Substitutions in a minibinder against a cytosolic fatty-acid binding proteins domain-containing protein

Target sequence: MTIKLRAHHLLCMLTYIGKGYSVAFTENYDRIIARIAAGEDILIQEGPDDVCQPLLGDSDPHCFRDSVVERDAKAAADVGLLLGKTIQAGDVLTLDGETVARFRGAFGQGTTRTACAGCEWFDLCSTISKADYADTRLQLPSL

Starting binder: GSKLEKLKEEFKELLKNLPEDEEELLELMKKIMEKYEDLKEEAMEIFKESMEELGVKNPVDLMWVFQQAVFGAKHQ

Modelled complex:
């Protein structure tokens, strides 16, 4: 099975603490995070992804806003620079503990946060990063 | 003191006397933000400073609730 993610969710999941828009959203996100932590493949895609699924019934879905589409482009660029390769729709990747640690290190230094500018969650995500990602749901063993 | 200083004092008093119930905490934070609506742009930084100065043990939990008081009146 393959998890479908838009590019900026590669960054947002680093600071996900099990809280969000609704119980349906967090229950879905928790399942996705567990699958990622188990090593399931991630397919990068444009537009609403598996994380967005519970939000698609809203009268003004967040996932289709132009600001979120622009954030995907910025996130893909930042992650691509970190990894030394192009990140685009159709790419498949998996995450391990080393890669997540690299993403979190760069996120904490602000080098991958071009997409975060103007985000209502900016300060919360910064606080989580300063707390060394304690209580985040994405936890990969580094044994 | 200035209105900014008064806001900081209200945040510090709240942080020293946290209710056990998160819903009550959210309501108290909303009341402060209503009283200081004209300082909404400054409020996040002042709240962060207040948490740092008091050395709070649970900054992520507190920031989550405060985020909802500032931005997510309906669901954030």
């Amino acid at each position: 099975m393959t998890i479908k993610l838009r590019a900026h969710h590669l960054l947002c999941m680093l600071t996900y603490i099990g809280k969000g828009y609704s119980v349906a959203f967090t229950e879905n996100y928790d399942r996705i995070i567990a699958r990622i932590a188990a090593g399931e493949d991630i397919l990068i895609q444009e537009g609403p992804d598996d994380v967005c699924q519970p939000l698609l019934g809203d009268s003004d879905p967040h996932c289709f806003r132009d600001s979120v589409v622009e954030r995907d482009a910025k996130a893909a660029a930042d992650v691509g620079l970190l990894l030394g390769k192009t990140i685009q729709a159709g790419d498949v990747l998996t995450l391990d503990g080393e890669t997540v640690a690299r993403f979190r290190g760069a996120f904490g230094q602000g080098t991958t946060r071009t997409a975060c500018a103007g985000c209502e969650w900016f300060d919360l995500c910064s606080t989580i990063s300063k707390a060394d990602y304690a209580d985040t749901r994405l936890q990969l063993p580094s044994l | 003191g200035s209105k900014l200083e008064k806001l900081k004092e209200e945040f510090k008093e709240l942080l020293k006397n946290l209710p056990e119930d998160e819903e009550e905490l959210l309501e108290l934070m909303k009341k402060i933000m209503e009283k200081y609506e004209d300082l909404k742009e400054e409020a996040m930084e002042i709240f962060k400073e207040s948490m740092e100065e008091l050395g709070v043990k649970n900054p992520v939990d507190l920031m989550w609730v405060f985020q909802q008081a500032v931005f997510g009146a309906k669901h954030q």

All structures and outcomes here come from a structural model, so they are plausible predictions that no experiment has checked.

The first design combined E45K and H75Y. Binder Glu45, in helix 3, had no stable contact, while His75, in the C-terminal loop, grazed target Tyr21. Computed binding went up, and this became the template, the design on which further substitutions were made. Tyr75 lay against target Gly20, Tyr21 and Trp121 and hydrogen-bonded to Glu120, while binder Gln76 gained a backbone hydrogen bond to Gly20. Lys45 only brushed target Asp123. The larger ring probably anchored the tail, though the substitutions were not tested separately.

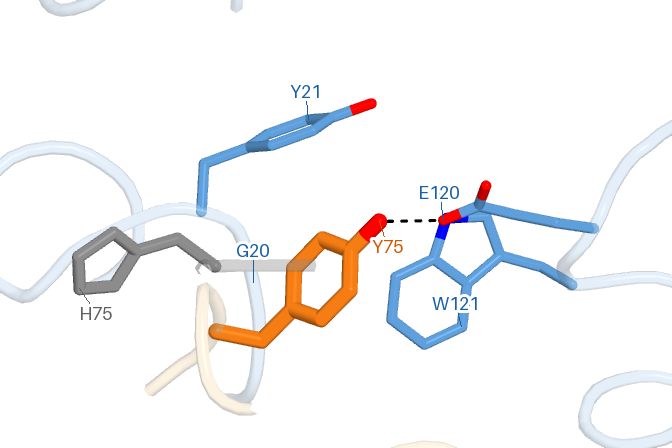
H75Y with the old side chain in gray, the new one in orange, and target Gly20, Tyr21, Glu120 and Trp121 in blue. Each close-up shows one of several predicted models, with close polar atoms joined by dashes; the text goes by what most predictions agree on, which may be fewer bonds.

V60Q and F71N both altered helix 4, where Val60 rested on target Thr127 and Ile128, and Phe71 on Glu120. Predicted affinity was far lower. Gln60 left Thr127 and hydrogen-bonded to the backbone of target Ala134, and Asn71 hydrogen-bonded to Glu120, while Tyr75 lost its own bond to that residue. The new polar contacts apparently did not repay the loss of nonpolar surface.

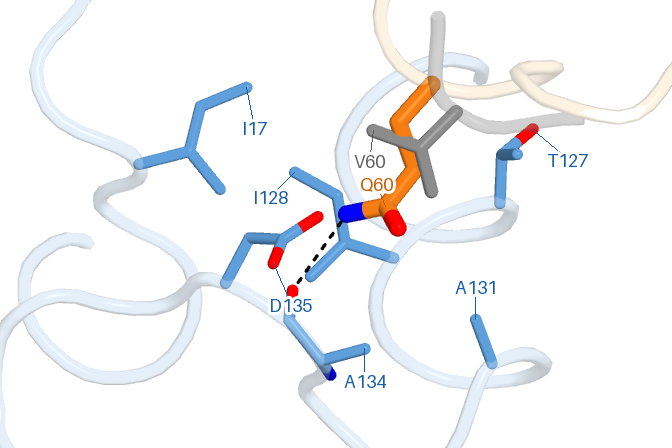
V60Q beside target Thr127, Ile128, Ala134 and Asp135.

Next came E52W and M63L. Glu52 in helix 3 had formed a salt bridge with target Lys130, and Met63 in helix 4 lay across target Asp123, Leu124 and Thr127. The pair was computed to be very unfavorable, and the model could not place the binder reliably. Tryptophan cannot form a salt bridge, and branched leucine may not follow the surface as methionine does; either could have been responsible.

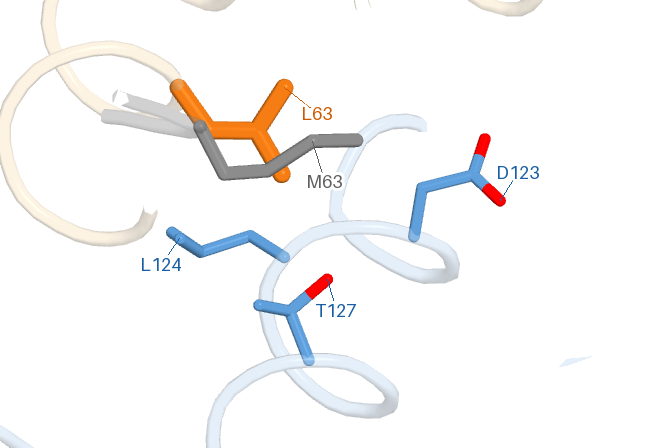
M63L near target Asp123, Leu124 and Thr127.

M63R changed the same methionine, together with Y75Q at the tyrosine that touched target Gly20, Tyr21, Glu120 and Trp121. Computed binding fell sharply, and no dependable binding arrangement emerged. Plausibly, putting a charge beside target Leu124 and removing the tail's aromatic ring weakened separate parts of the interface at once.

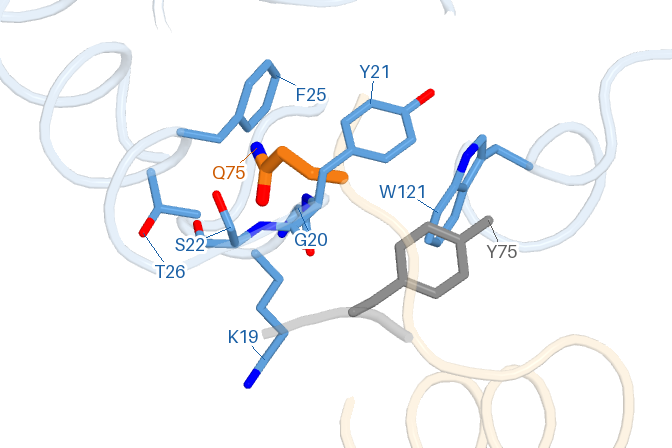
Y75Q overlaid on the template's pose, with target residues including Gly20, Tyr21 and Trp121.

Another design paired P59M, at a helix 4 proline touching target Thr127, with Y75P at that same tyrosine. The result was a large predicted loss. Met59 still touched Thr127, but Pro75 retained only Gly20. Binder Gln76 lost its backbone hydrogen bond, and binder Lys48 its salt bridge to target Asp123. Proline lacks tyrosine's reach and restricts the backbone, which may have unsettled the tail.

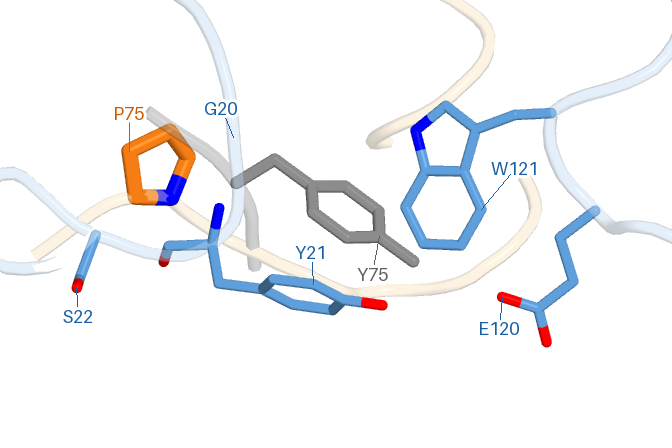
Y75P with target Gly20, Tyr21, Ser22, Glu120 and Trp121.

M44I and W64Y replaced Met44 in helix 3, which leaned on target Asp123, and Trp64 in helix 4, which met target Lys19, Trp121 and Leu124. Predicted affinity was much lower. Both new residues kept their predecessors' partners, so those contacts do not explain the drop. The hydrogen bonds from binder Tyr75 and Gln76 disappeared, however, suggesting that altered packing can be felt in the tail.

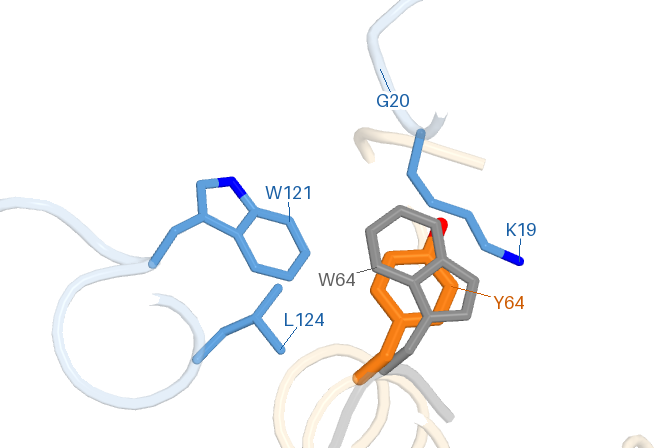
W64Y among target Lys19, Gly20, Trp121 and Leu124.

W64T revisited that tryptophan, accompanied by Q76H at the terminal glutamine, which hydrogen-bonded to target Gly20 and touched Ser22 and Val23. Computed binding went down. Thr64 reached only Lys19, and His76 moved to target His62. Losing cover over target Trp121 and Leu124 was a likely cost. Yet this design suffered less than the one with Tyr64, so side-chain size alone does not account for the results.

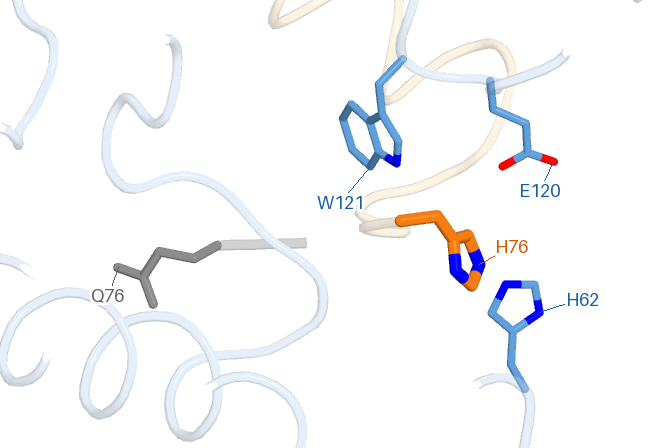
Q76H with the previous binder overlaid on the new pose, showing target His62, Glu120 and Trp121.

In the design with E52P and K74E, the outgoing residues were Glu52, the salt-bridge partner of target Lys130, and Lys74, a tail residue that skimmed target Tyr21. These were computed to be strongly unfavorable. The binder shifted, Pro52 made no lasting contact, and although Glu74 lay against Tyr21, the hydrogen bonds from Tyr75 and Gln76 were lost. Proline may have distorted helix 3, and glutamate may have been repelled by target Glu120.

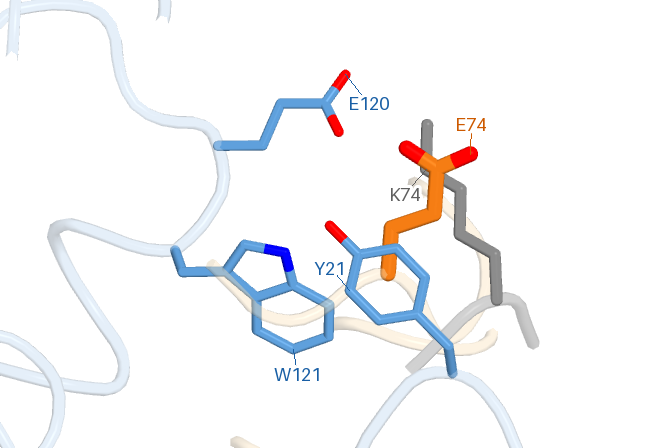
K74E with the previous binder overlaid on the new pose, near target Tyr21, Glu120 and Trp121.

F71N was then tried with Y75M, changing the phenylalanine against target Glu120 and the tyrosine spanning Gly20, Tyr21, Glu120 and Trp121. Predicted affinity was lower. Asn71 only grazed Glu120, Met75 only grazed Gly20, and binder Gln76 let go of target Gly20, Ser22 and Val23. A flexible hydrophobic chain seemed a poor replacement for tyrosine's flat ring and hydroxyl, though Asn71 may have shared the blame.

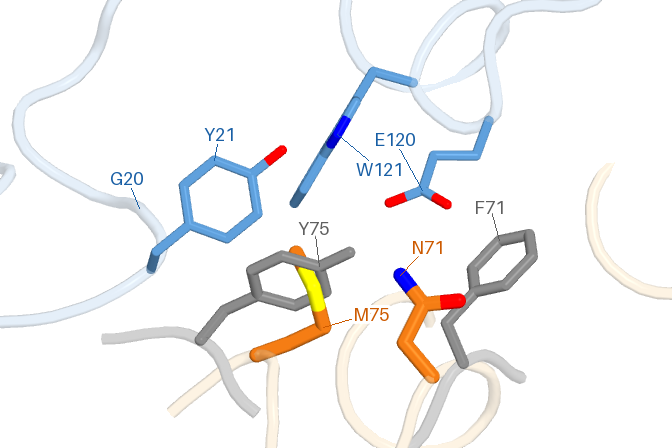
Y75M and F71N beside target Gly20, Tyr21, Glu120 and Trp121.

V60Q and W64E changed neighboring turns of helix 4, where Val60 covered target Thr127 and Ile128, and Trp64 covered Lys19, Trp121 and Leu124. A large predicted loss followed, with the binder's position left uncertain. Glutamate could in principle pair with target Lys19, but making both positions polar probably removed too much of the hydrophobic face.

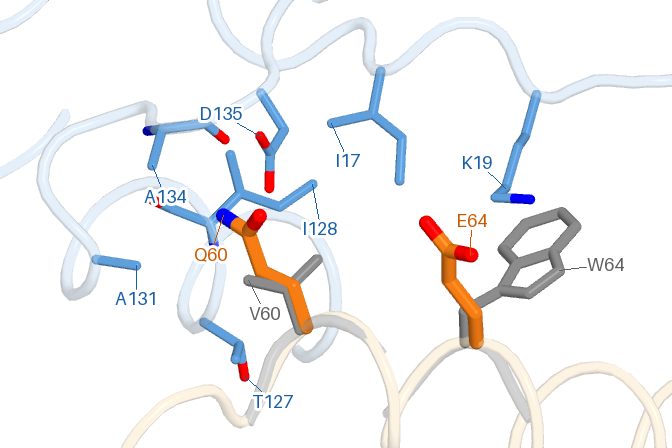
W64E and V60Q overlaid on the template's pose, with target residues including Lys19, Thr127 and Ile128.

K45N and M63N put asparagine in place of Lys45, in light contact with target Asp123, and Met63, which spanned Asp123, Leu124 and Thr127. Computed binding went down steeply, and the model settled on no trustworthy complex. Leucine, arginine and asparagine at position 63 had now all given this result. Each came with another substitution, but the pattern suggested a need for a long, unbranched, nonpolar side chain.

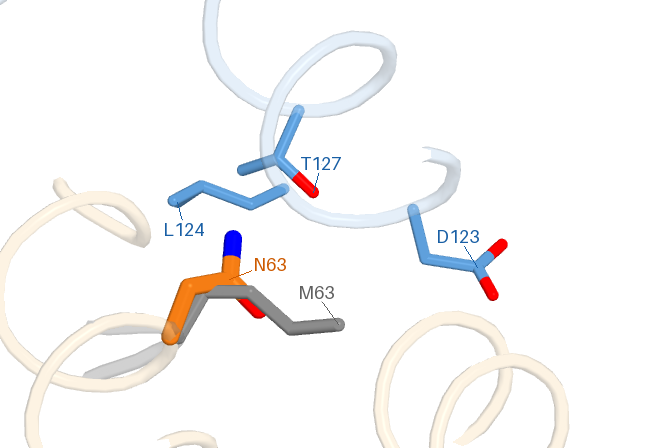
M63N overlaid on the template's pose beside target Asp123, Leu124 and Thr127.

K48M and Q67F each replaced a polar interface residue. Lys48 in helix 3 formed a salt bridge with target Asp123, while Gln67 in helix 4 touched target Trp121 and hydrogen-bonded to the backbone of Glu120. Predicted affinity was higher, and this design became the template. Met48 stayed against Asp123, and Phe67 contacted both Trp121 and Leu124. Binder Lys74 gained a salt bridge with Glu120, although binder Asp61 now sat near the like charge of target Asp135. Better burial of the hydrophobic patch probably outweighed the polar bonds given up.

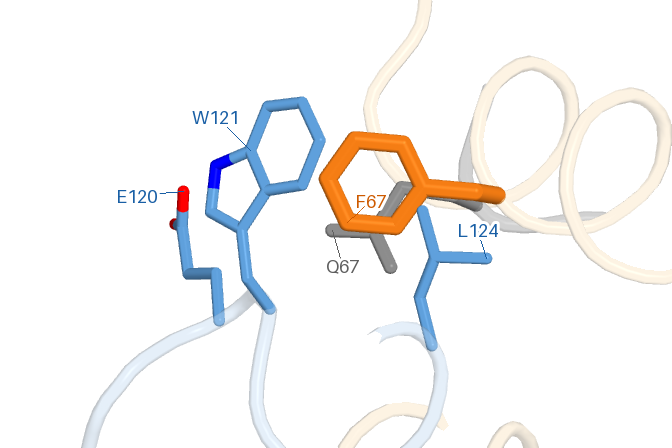
Q67F next to target Glu120, Trp121 and Leu124.

W64S and F67W moved the tryptophan along helix 4. Trp64 and Phe67 had both contacted target Trp121 and Leu124, with Trp64 also reaching Lys19. The exchange was computed to be highly unfavorable, and the binder could not be positioned with any certainty. A bigger ring at 67 apparently could not make up for the one removed at 64, and may itself have been too bulky.

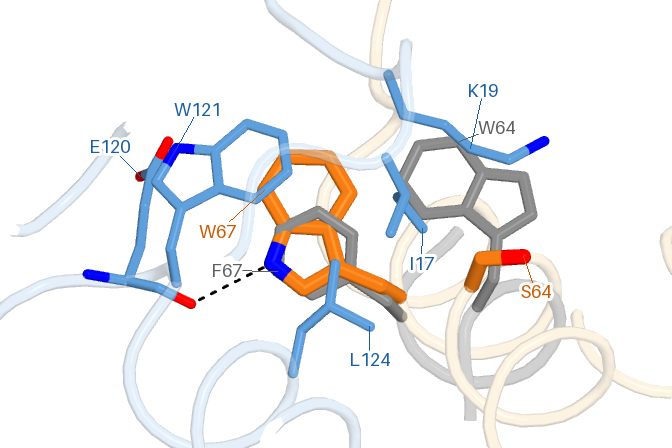
F67W and W64S with target Ile17, Lys19, Glu120, Trp121 and Leu124.

P59R and Q76L followed. Pro59 only brushed target Thr127 in this template, and Gln76 touched Ser22 and hydrogen-bonded to Gly20. Computed binding was essentially unchanged, so the template stayed. Arg59 and Leu76 reproduced the old contacts. Position 59 was probably peripheral, and the bond from position 76 ran backbone to backbone, so it did not require glutamine's side chain.

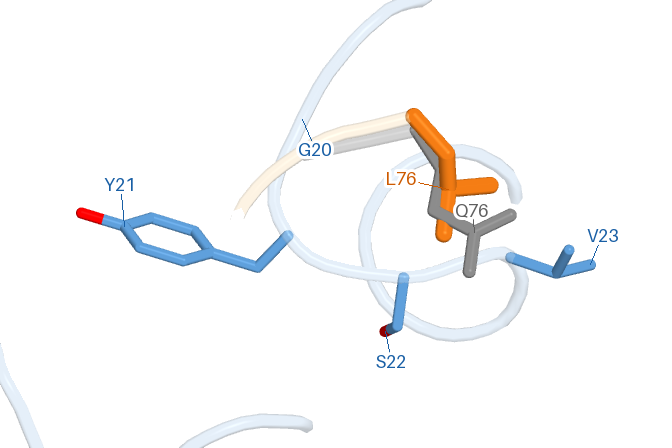
Q76L alongside target Gly20, Tyr21, Ser22 and Val23.

F67L and F71E replaced the phenylalanines of helix 4, the first lying on target Trp121 and Leu124 and the second on Glu120. Predicted affinity dropped a long way. Leu67 kept Leu124 but lost Trp121, and Glu71 found no stable partner. Leucine was probably too small to span the patch, while glutamate brought negative charge toward the already acidic Glu120.

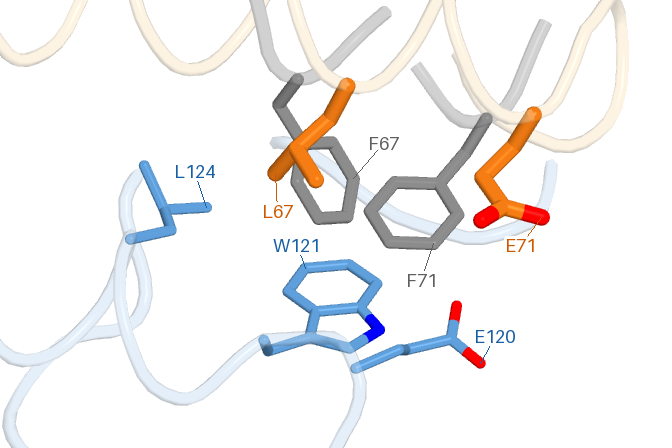
F67L and F71E near target Glu120, Trp121 and Leu124.

E23K and D61R reversed charges on the binder. Glu23 in helix 2 had no persistent target contact, and Asp61 in helix 4 sat close to target Asp135. This brought a predicted gain, and both substitutions were kept. Neither Lys23 nor Arg61 made a stable contact, so no new bond explains it. Relief of the repulsion with Asp135 is plausible, but that repulsion also vanished in the P59R and Q76L design without a net benefit. A more positive binder may simply have suited this acidic site.

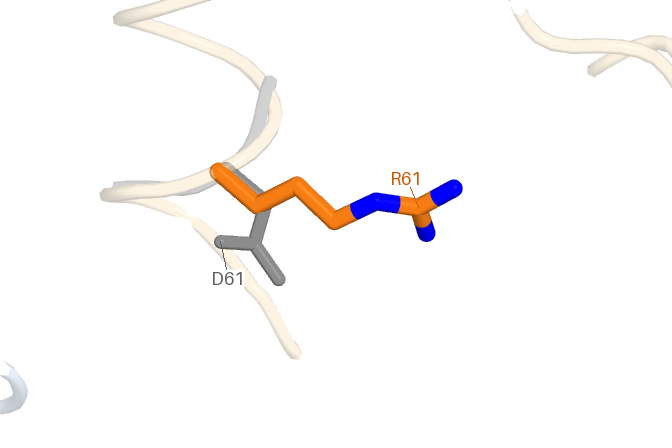
D61R, with no target residue close enough to be drawn.

That design was the best overall, with predicted affinity far above the starting binder's and a confidently modelled interface. It carried E23K, E45K, K48M, D61R, Q67F and H75Y, and its Lys45 now formed a salt bridge with target Asp123.

Final binder: GSKLEKLKEEFKELLKNLPEDEKELLELMKKIMEKYEDLKEEAMKIFMESMEELGVKNPVRLMWVFFQAVFGAKYQ

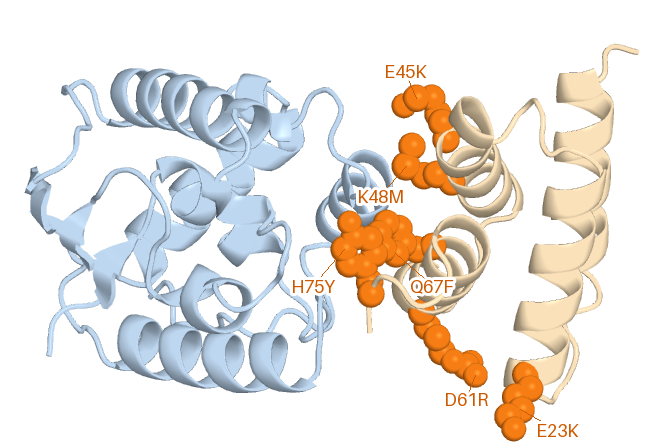
The final complex, with the target in pale blue, the binder in pale orange and side chains that differ from the start as orange spheres.

For this target, the predictions favor a hydrophobic face on binder helix 4. That means Trp64 and Phe67 over target Trp121 and Leu124, Met63 across Asp123, Leu124 and Thr127, Val60 against Thr127 and Ile128, and Phe71 against Glu120. In the tail they favor tyrosine at 75, whose ring meets target Gly20, Tyr21 and Trp121 while it hydrogen-bonds to Glu120. Position 76 contributes through its backbone and accepted leucine as well as glutamine.

Around this core, the predictions favor complementary charges: binder Lys45 with target Asp123, Lys74 with Glu120, and Glu52 with Lys130, with binder Met44 and Met48 also resting on Asp123. They argue against smaller or polar residues on the hydrophobic face, proline at 52 or 75, and acidic residues near target Glu120 or Asp135. Even conservative replacements at 63, 64 and 67 appeared in designs with large predicted losses. Because every substitution was made as part of a pair, these preferences for individual positions remain inferences.